# Interface substitutions in a minibinder against CasB

A phenylalanine flanked by arginines marks the largely helical site examined on CasB, a subunit of the CRISPR Cascade complex. Variants of a 64-residue minibinder were each compared with the best design so far, termed the template. All structures and binding effects were computed, and none was tested experimentally.

Target sequence: MADEIDAMALYRAWQQLDNGSCAQIRRVSEPDELRDIPAFYRLVQPFGWENPRHQQALLRMVFCLSAGKNVIRHQDKKSEQTTGISLGRALANSGRINERRIFQLIRADRTADMVQLRRLLTHAEPVLDWPLMARMLTWWGKRERQQLLEDFVLTTNKNA

Starting binder: SEEKEREFKRKASQIIKKFMDLYSELVKEAGGKTPENDGISDEEFNKMVRNLYADVRQLRRESQ

This is the structural model for those sequences.
Amino acid sequence: MADEIDAMALYRAWQQLDNGSCAQIRRVSEPDELRDIPAFYRLVQPFGWENPRHQQALLRMVFCLSAGKNVIRHQDKKSEQTTGISLGRALANSGRINERRIFQLIRADRTADMVQLRRLLTHAEPVLDWPLMARMLTWWGKRERQQLLEDFVLTTNKNA
Amino acid sequence: SEEKEREFKRKASQIIKKFMDLYSELVKEAGGKTPENDGISDEEFNKMVRNLYADVRQLRRESQ
């Protein structure tokens, strides 16, 4: 689809949100509760919210960003690397996430999966390539869960 | 080489998938009902994880 969500623009808009709007969005306990938050619509309207194909992706992205403004720490891909730092690698690099927490996320059904993910983000405060994570959230499914685990395990094993 | 790294990742993916299948069966047998409560003791889980990493380490050595 040619109408990809501009992930870095969304990240910057979240970072620049006024304190009241930020607080409203951060109060939600699950992604669908964002549908009740006026500030959410103002945030996502420029990113194609009215297109039904974007709605789940935007809900997942904003719910994850709502862990806090200093939680997901974006870092551009370094020139010597083939890809940016994926979420799985970032969680492993943090040194704060044990494997049981990853498996809890992988095993979780819809809604609980994003709740578990936001908890991991809060704990890990990962340094990662946000556009790469946003693509994972856009297509979030069995393949993305497997890739998250693989990246975590292989990064943890290499670091050991 | 790129061919060796691709083969390593393919085999590692198989090991990790088998581990996920094993974990899923153990959770079912243990009566785990929520993501937070898988029914598996910390000791048992840590043993499983150590075995996973041992397998991946061995595979990595064989690929060098």

The binder presented two helices and their connecting loop to the surface around target Phe103. Below, residues numbered up to 64 belong to the binder, and those from 99 upward to the target.

## 1. Tyr53→Ile

Tyr53→Ile was predicted to diminish binding sharply. In helix 2, tyrosine had hydrogen-bonded to Glu99 and lain against Val153, Thr156 and Asn157. The shorter isoleucine reached only Glu99 and the binder shifted, suggesting that this position needed a ring's span.

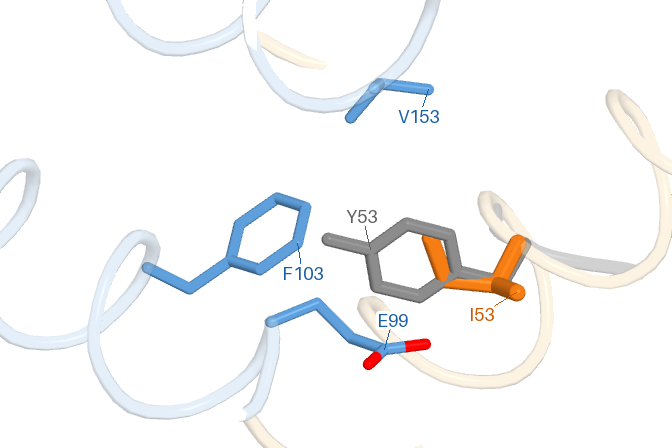
Tyr53→Ile near Glu99, Phe103 and Val153, with the old binder overlaid on the new pose (old side chain gray, new orange, target residues blue). These views use one predicted model apiece and draw its polar contacts as dashes; the text follows the consensus of the predictions, so the two can differ.

## 2. Ser41→Trp/Phe45→Trp

Ser41→Trp/Phe45→Trp was inferior by the score. Loop position 41 lost its backbone hydrogen bond to Arg100, while position 45 in helix 2 kept Arg100 and Phe103 but left Glu99. Added bulk may have disturbed the loop, although the two effects were not separated.

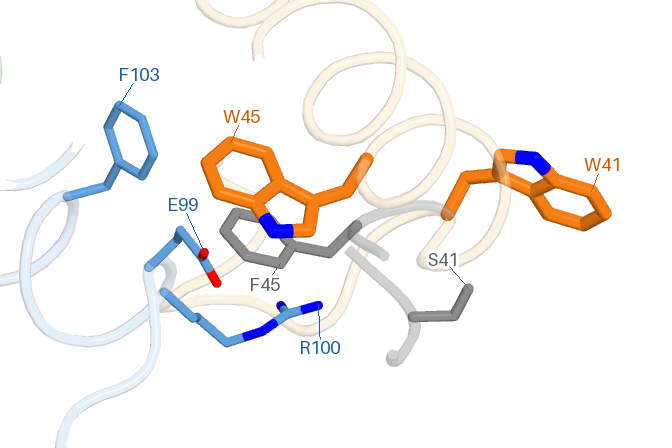
Ser41→Trp/Phe45→Trp with Glu99, Arg100 and Phe103.

## 3. Met20→Ile/Ser41→Trp

Met20→Ile/Ser41→Trp was expected to hurt binding badly. In helix 1, branched isoleucine kept methionine's contact with Leu149 but exchanged Phe103 for Ile106 and Gln146. Trp41 again lacked the bond to Arg100, so either substitution could have contributed.

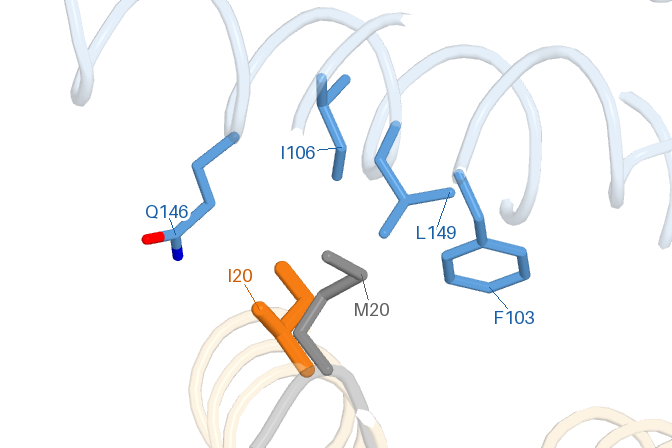
Met20→Ile among Phe103, Ile106, Gln146 and Leu149.

## 4. Ile40→Arg

Predicted binding diminished with Ile40→Arg. This loop position lost its backbone hydrogen bond to Arg100, and Thr34 and Pro35 also lost contacts. A positive charge plausibly suited the arginine-rich surface poorly.

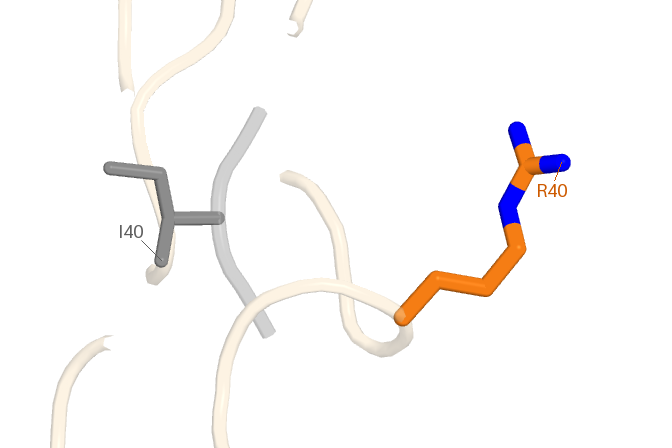
Ile40→Arg, with the old binder overlaid on the new pose.

## 5. Pro35→Asn

Pro35→Asn left the score essentially unchanged. Asparagine retained Ala108 and traded Gln104 for Ala112, implying that the loop did not depend on proline's rigid ring.

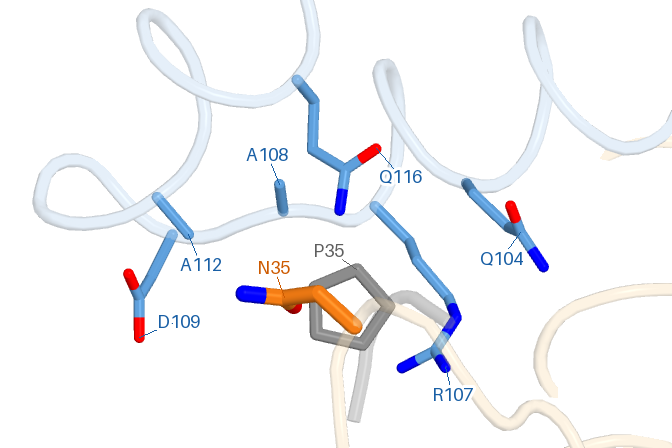
Pro35→Asn near Gln104, Ala108 and Ala112.

## 6. Thr34→Ser

Thr34→Ser was expected neither to help nor to hurt. Both residues made a backbone hydrogen bond from the loop to Arg107, so threonine's methyl group appeared dispensable.

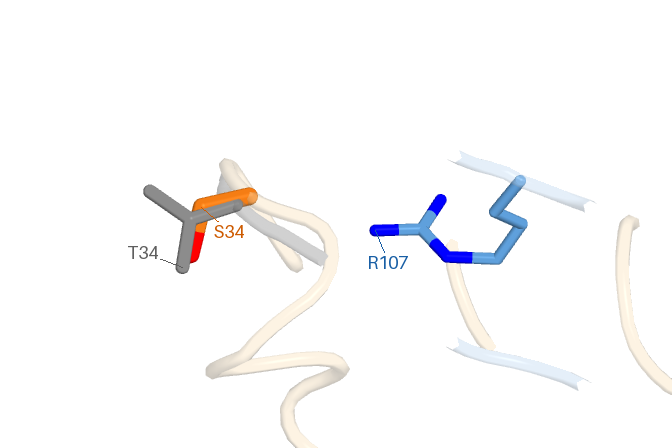
Thr34→Ser beside Arg107.

## 7. Ile16→Tyr/Val27→Asp

The Ile16→Tyr/Val27→Asp mutant was far inferior by the score. In helix 1, Ile16 had rested against Leu149, Glu150 and Val153, and Val27 against Arg107. The mutant could not be placed reliably on the target, leaving crowding by tyrosine or poor accommodation of aspartate as conjectures.

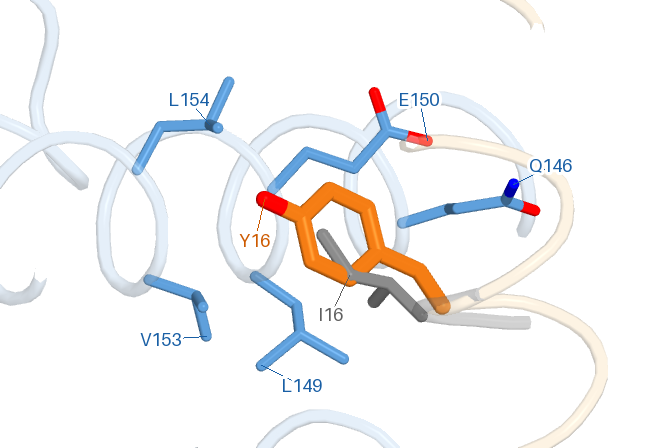
Ile16→Tyr with Leu149, Glu150 and Val153.

## 8. Tyr53→Phe

Tyr53→Phe was predicted to boost binding, and this mutant replaced the starting design as the template. Without its hydroxyl, the ring lost the Glu99 hydrogen bond and sat against Glu99, Phe103 and Val153. The binder shifted, giving up the Val27 and Thr34 contacts with Arg107 while Asp21 formed a salt bridge with Lys142. The new aromatic contact and charge pair may have outweighed the losses.

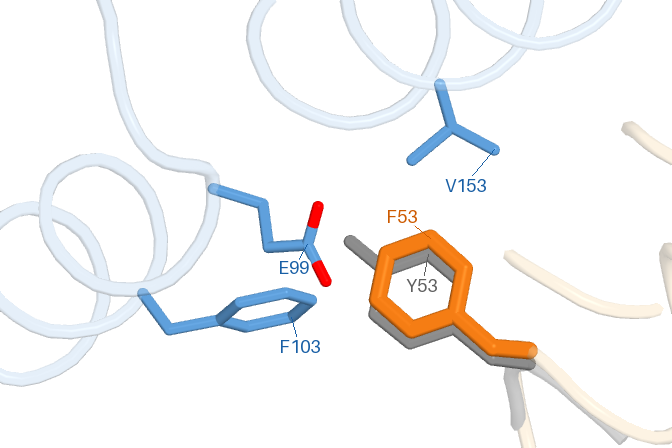
Tyr53→Phe near Glu99, Phe103 and Val153, with the old binder overlaid on the new pose.

## 9. Lys9→Arg/Arg60→Asp

Lys9→Arg/Arg60→Asp scored as inferior to the new template. Lys9 in helix 1 had no stable partner, and arginine only grazed Leu154. In helix 2, Asp60 turned a marginal contact with Asn157 into a hydrogen bond. However, the binder moved and Lys17, Phe19 and Met20 each lost a contact, possibly accounting for the decline.

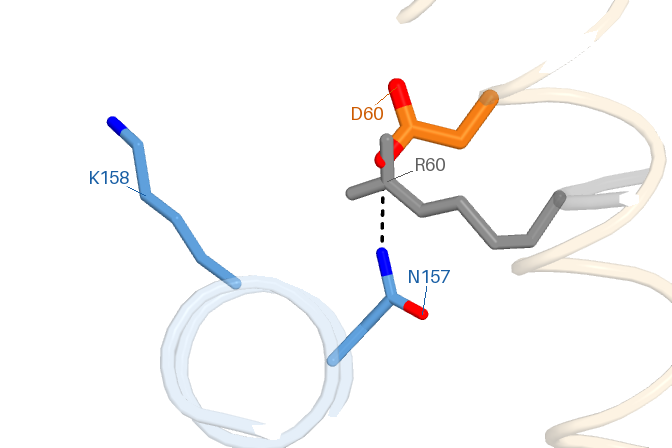
Arg60→Asp beside Asn157 and Lys158.

## 10. Lys9→Arg

Alone, Lys9→Arg was expected to hurt binding severely. Arginine again brushed Leu154, and the same helix 1 contacts disappeared as the binder shifted. Asp60 thus seemed to have softened the penalty in the previous mutant. The local contacts did not explain so large an effect.

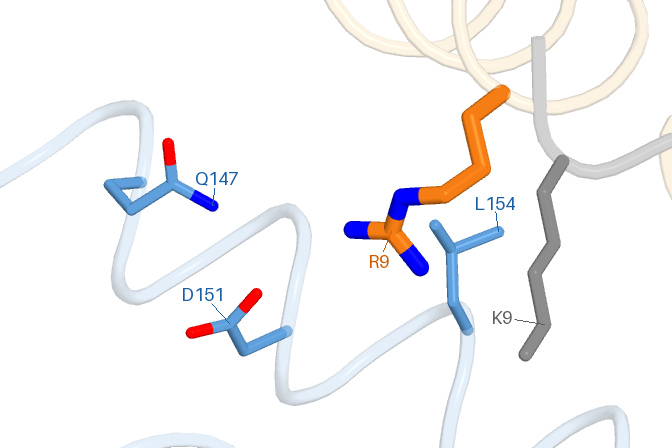
Lys9→Arg near Gln147, Asp151 and Leu154.

## 11. Phe45→Leu

Phe45→Leu greatly diminished predicted binding. Leucine still met Phe103 and Arg107, but the Asp21 salt bridge to Lys142 was lost. An aromatic face probably suited the target's ring and flat guanidinium group better than a smaller aliphatic chain.

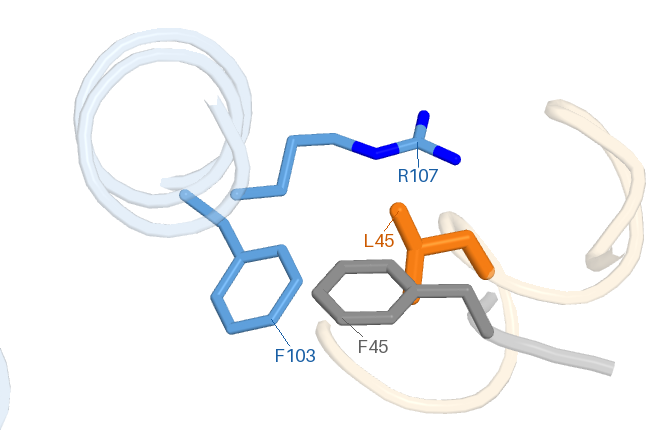
Phe45→Leu against Phe103 and Arg107.

## 12. Phe19→Tyr/Phe53→Tyr

Phe19→Tyr/Phe53→Tyr was far superior by the score and became the template. The binder shifted, and the restored Tyr53 regained its Glu99 hydrogen bond and its contacts with Thr156 and Asn157. In helix 1, Tyr19 kept Phe103 but left Leu149, while Ala12 reached Leu154 and Ser13 gained a backbone hydrogen bond to Gln146. The new hydroxyl at position 19 had no evident target partner, so its effect may have been indirect.

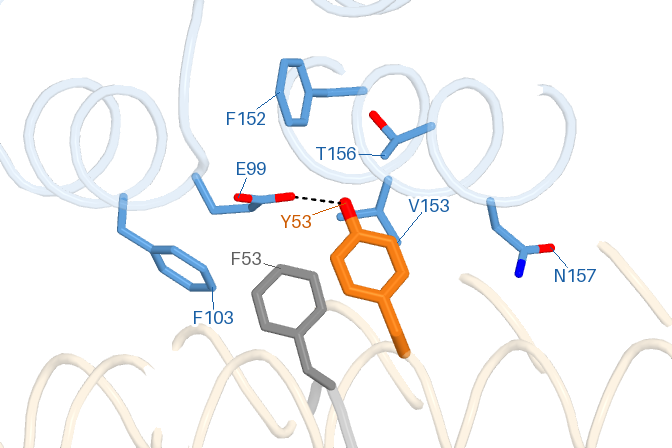
Phe53→Tyr among Glu99, Phe103, Val153, Thr156 and Asn157.

## 13. Ile16→Val

Ile16→Val scored level with the template. Valine, one carbon smaller, lost Val153 but held Leu149 and Glu150, which apparently provided enough packing.

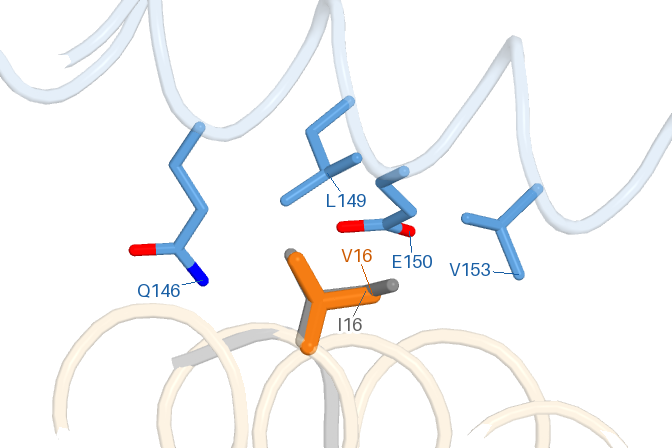
Ile16→Val with Leu149, Glu150 and Val153.

## 14. Ser24→Asp/Arg60→Met

No appreciable change in binding was predicted for Ser24→Asp/Arg60→Met. In helix 1, Asp24 formed a salt bridge with Arg107, which serine had scarcely reached. Met60 forfeited arginine's hydrogen bonds to Asn157 and the Leu154 backbone. The effects may have cancelled, or both may have been small.

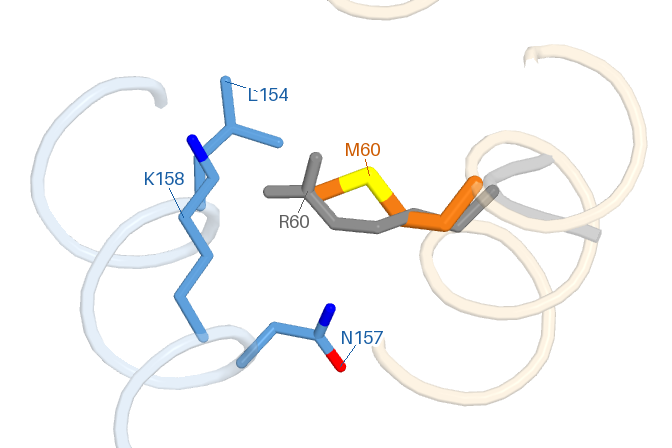
Arg60→Met near Leu154, Asn157 and Lys158.

## 15. Lys9→Gln/Val49→Ile

Lys9→Gln/Val49→Ile was neither superior nor inferior by the score. Position 9 stayed peripheral, just reaching Glu150. In helix 2, the larger Ile49 kept Glu99 and added Phe103, without a net benefit to the pair.

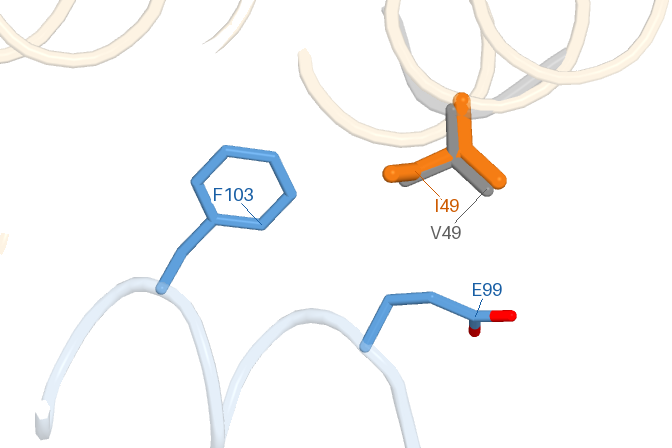
Val49→Ile beside Glu99 and Phe103.

## 16. Phe45→Trp

Phe45→Trp was predicted to leave binding about the same. The indole preserved contacts with Glu99, Arg100 and Phe103, consistent with an aromatic preference. This pointed to Trp41 as the likelier liability in mutant 2, although the templates differed.

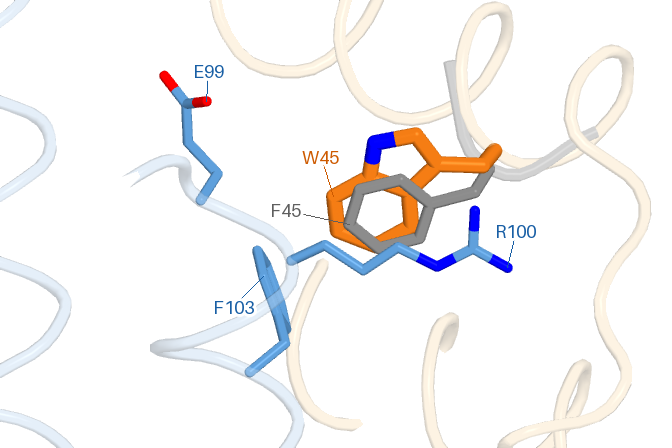
Phe45→Trp against Glu99, Arg100 and Phe103.

## 17. Glu36→Tyr

The score hardly moved with Glu36→Tyr. The loop gave up its salt bridge with Arg119, and the ring settled against Ala112 and Gln116. That packing, with a new hydrogen bond from Ser24 to Arg107, may have compensated.

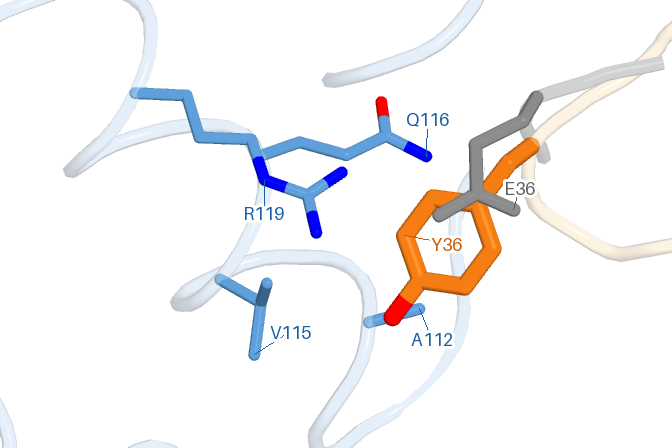
Glu36→Tyr near Ala112, Gln116 and Arg119.

## 18. Ile16→Lys

Ile16→Lys was expected to hurt binding. Lysine formed a salt bridge with Glu150 but left Val153, and Ser13 lost its hydrogen bonds to Gln146 and Glu150. Because valine had also left Val153 without penalty, the likelier costs were the lost bonds and a charge placed beside hydrophobic Leu149.

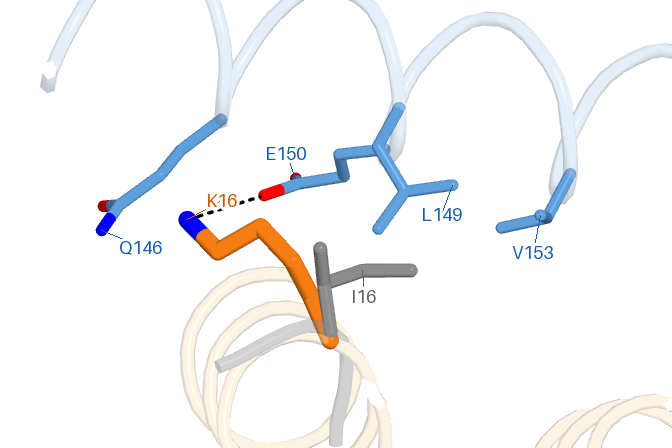
Ile16→Lys among Gln146, Leu149, Glu150 and Val153.

## 19. Ser13→His/Lys17→Glu

Ser13→His/Lys17→Glu was comparable to the template by the score. In helix 1, His13 exchanged the Glu150 hydrogen bond for closer engagement of Gln146. Glu17 removed a positive charge near Lys142 but formed no salt bridge, so any relief of repulsion was presumably small or offset.

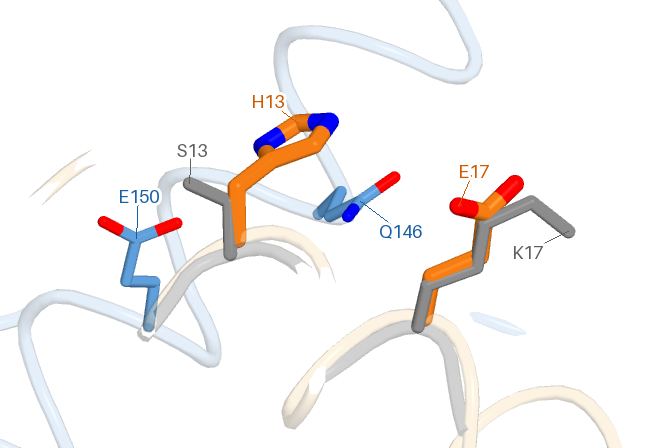
Ser13→His/Lys17→Glu with Gln146 and Glu150.

## Final design and target preferences

Mutant 12 was the best design overall.

Final binder: SEEKEREFKRKASQIIKKYMDLYSELVKEAGGKTPENDGISDEEFNKMVRNLYADVRQLRRESQ

Because position 53 had reverted to tyrosine, this design differed from the start only by Phe19→Tyr. That substitution therefore accounted for its large predicted advantage over the start. Tyr19 was never combined with Phe53, so the better ring at position 53 in this background remained unresolved.

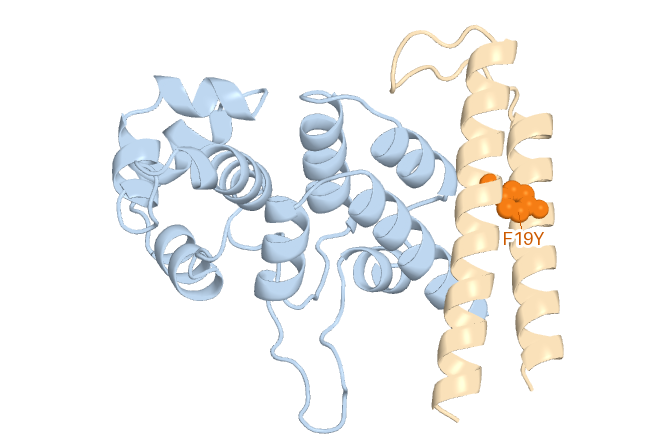
The final complex, with the target pale blue, the binder pale orange and the Phe19→Tyr side chain as orange spheres.

The predictions favored a binder that surrounded target Phe103 with aromatic and hydrophobic side chains: tyrosine at 19 and phenylalanine or tryptophan at 45, alongside the unvaried Tyr23, Met48 and Leu52. They also favored an aromatic ring at 53, spanning Glu99 and Val153, and a compact aliphatic residue at 16, against Leu149. In the best model, Asp38, Asp42 and the Ile40 backbone engaged Arg100, whereas positions 34 to 36 tolerated the changes tried.

The modeled results argued against the aliphatic replacements tried at 45 and 53, lysine at 16, arginine at 9 or 40 and, less certainly, tryptophan at 41. Mutants that merely added a salt bridge at 16 or 24 ranked no higher, so the predictions gave priority to preserving the aromatic packing and the loop's hold on Arg100.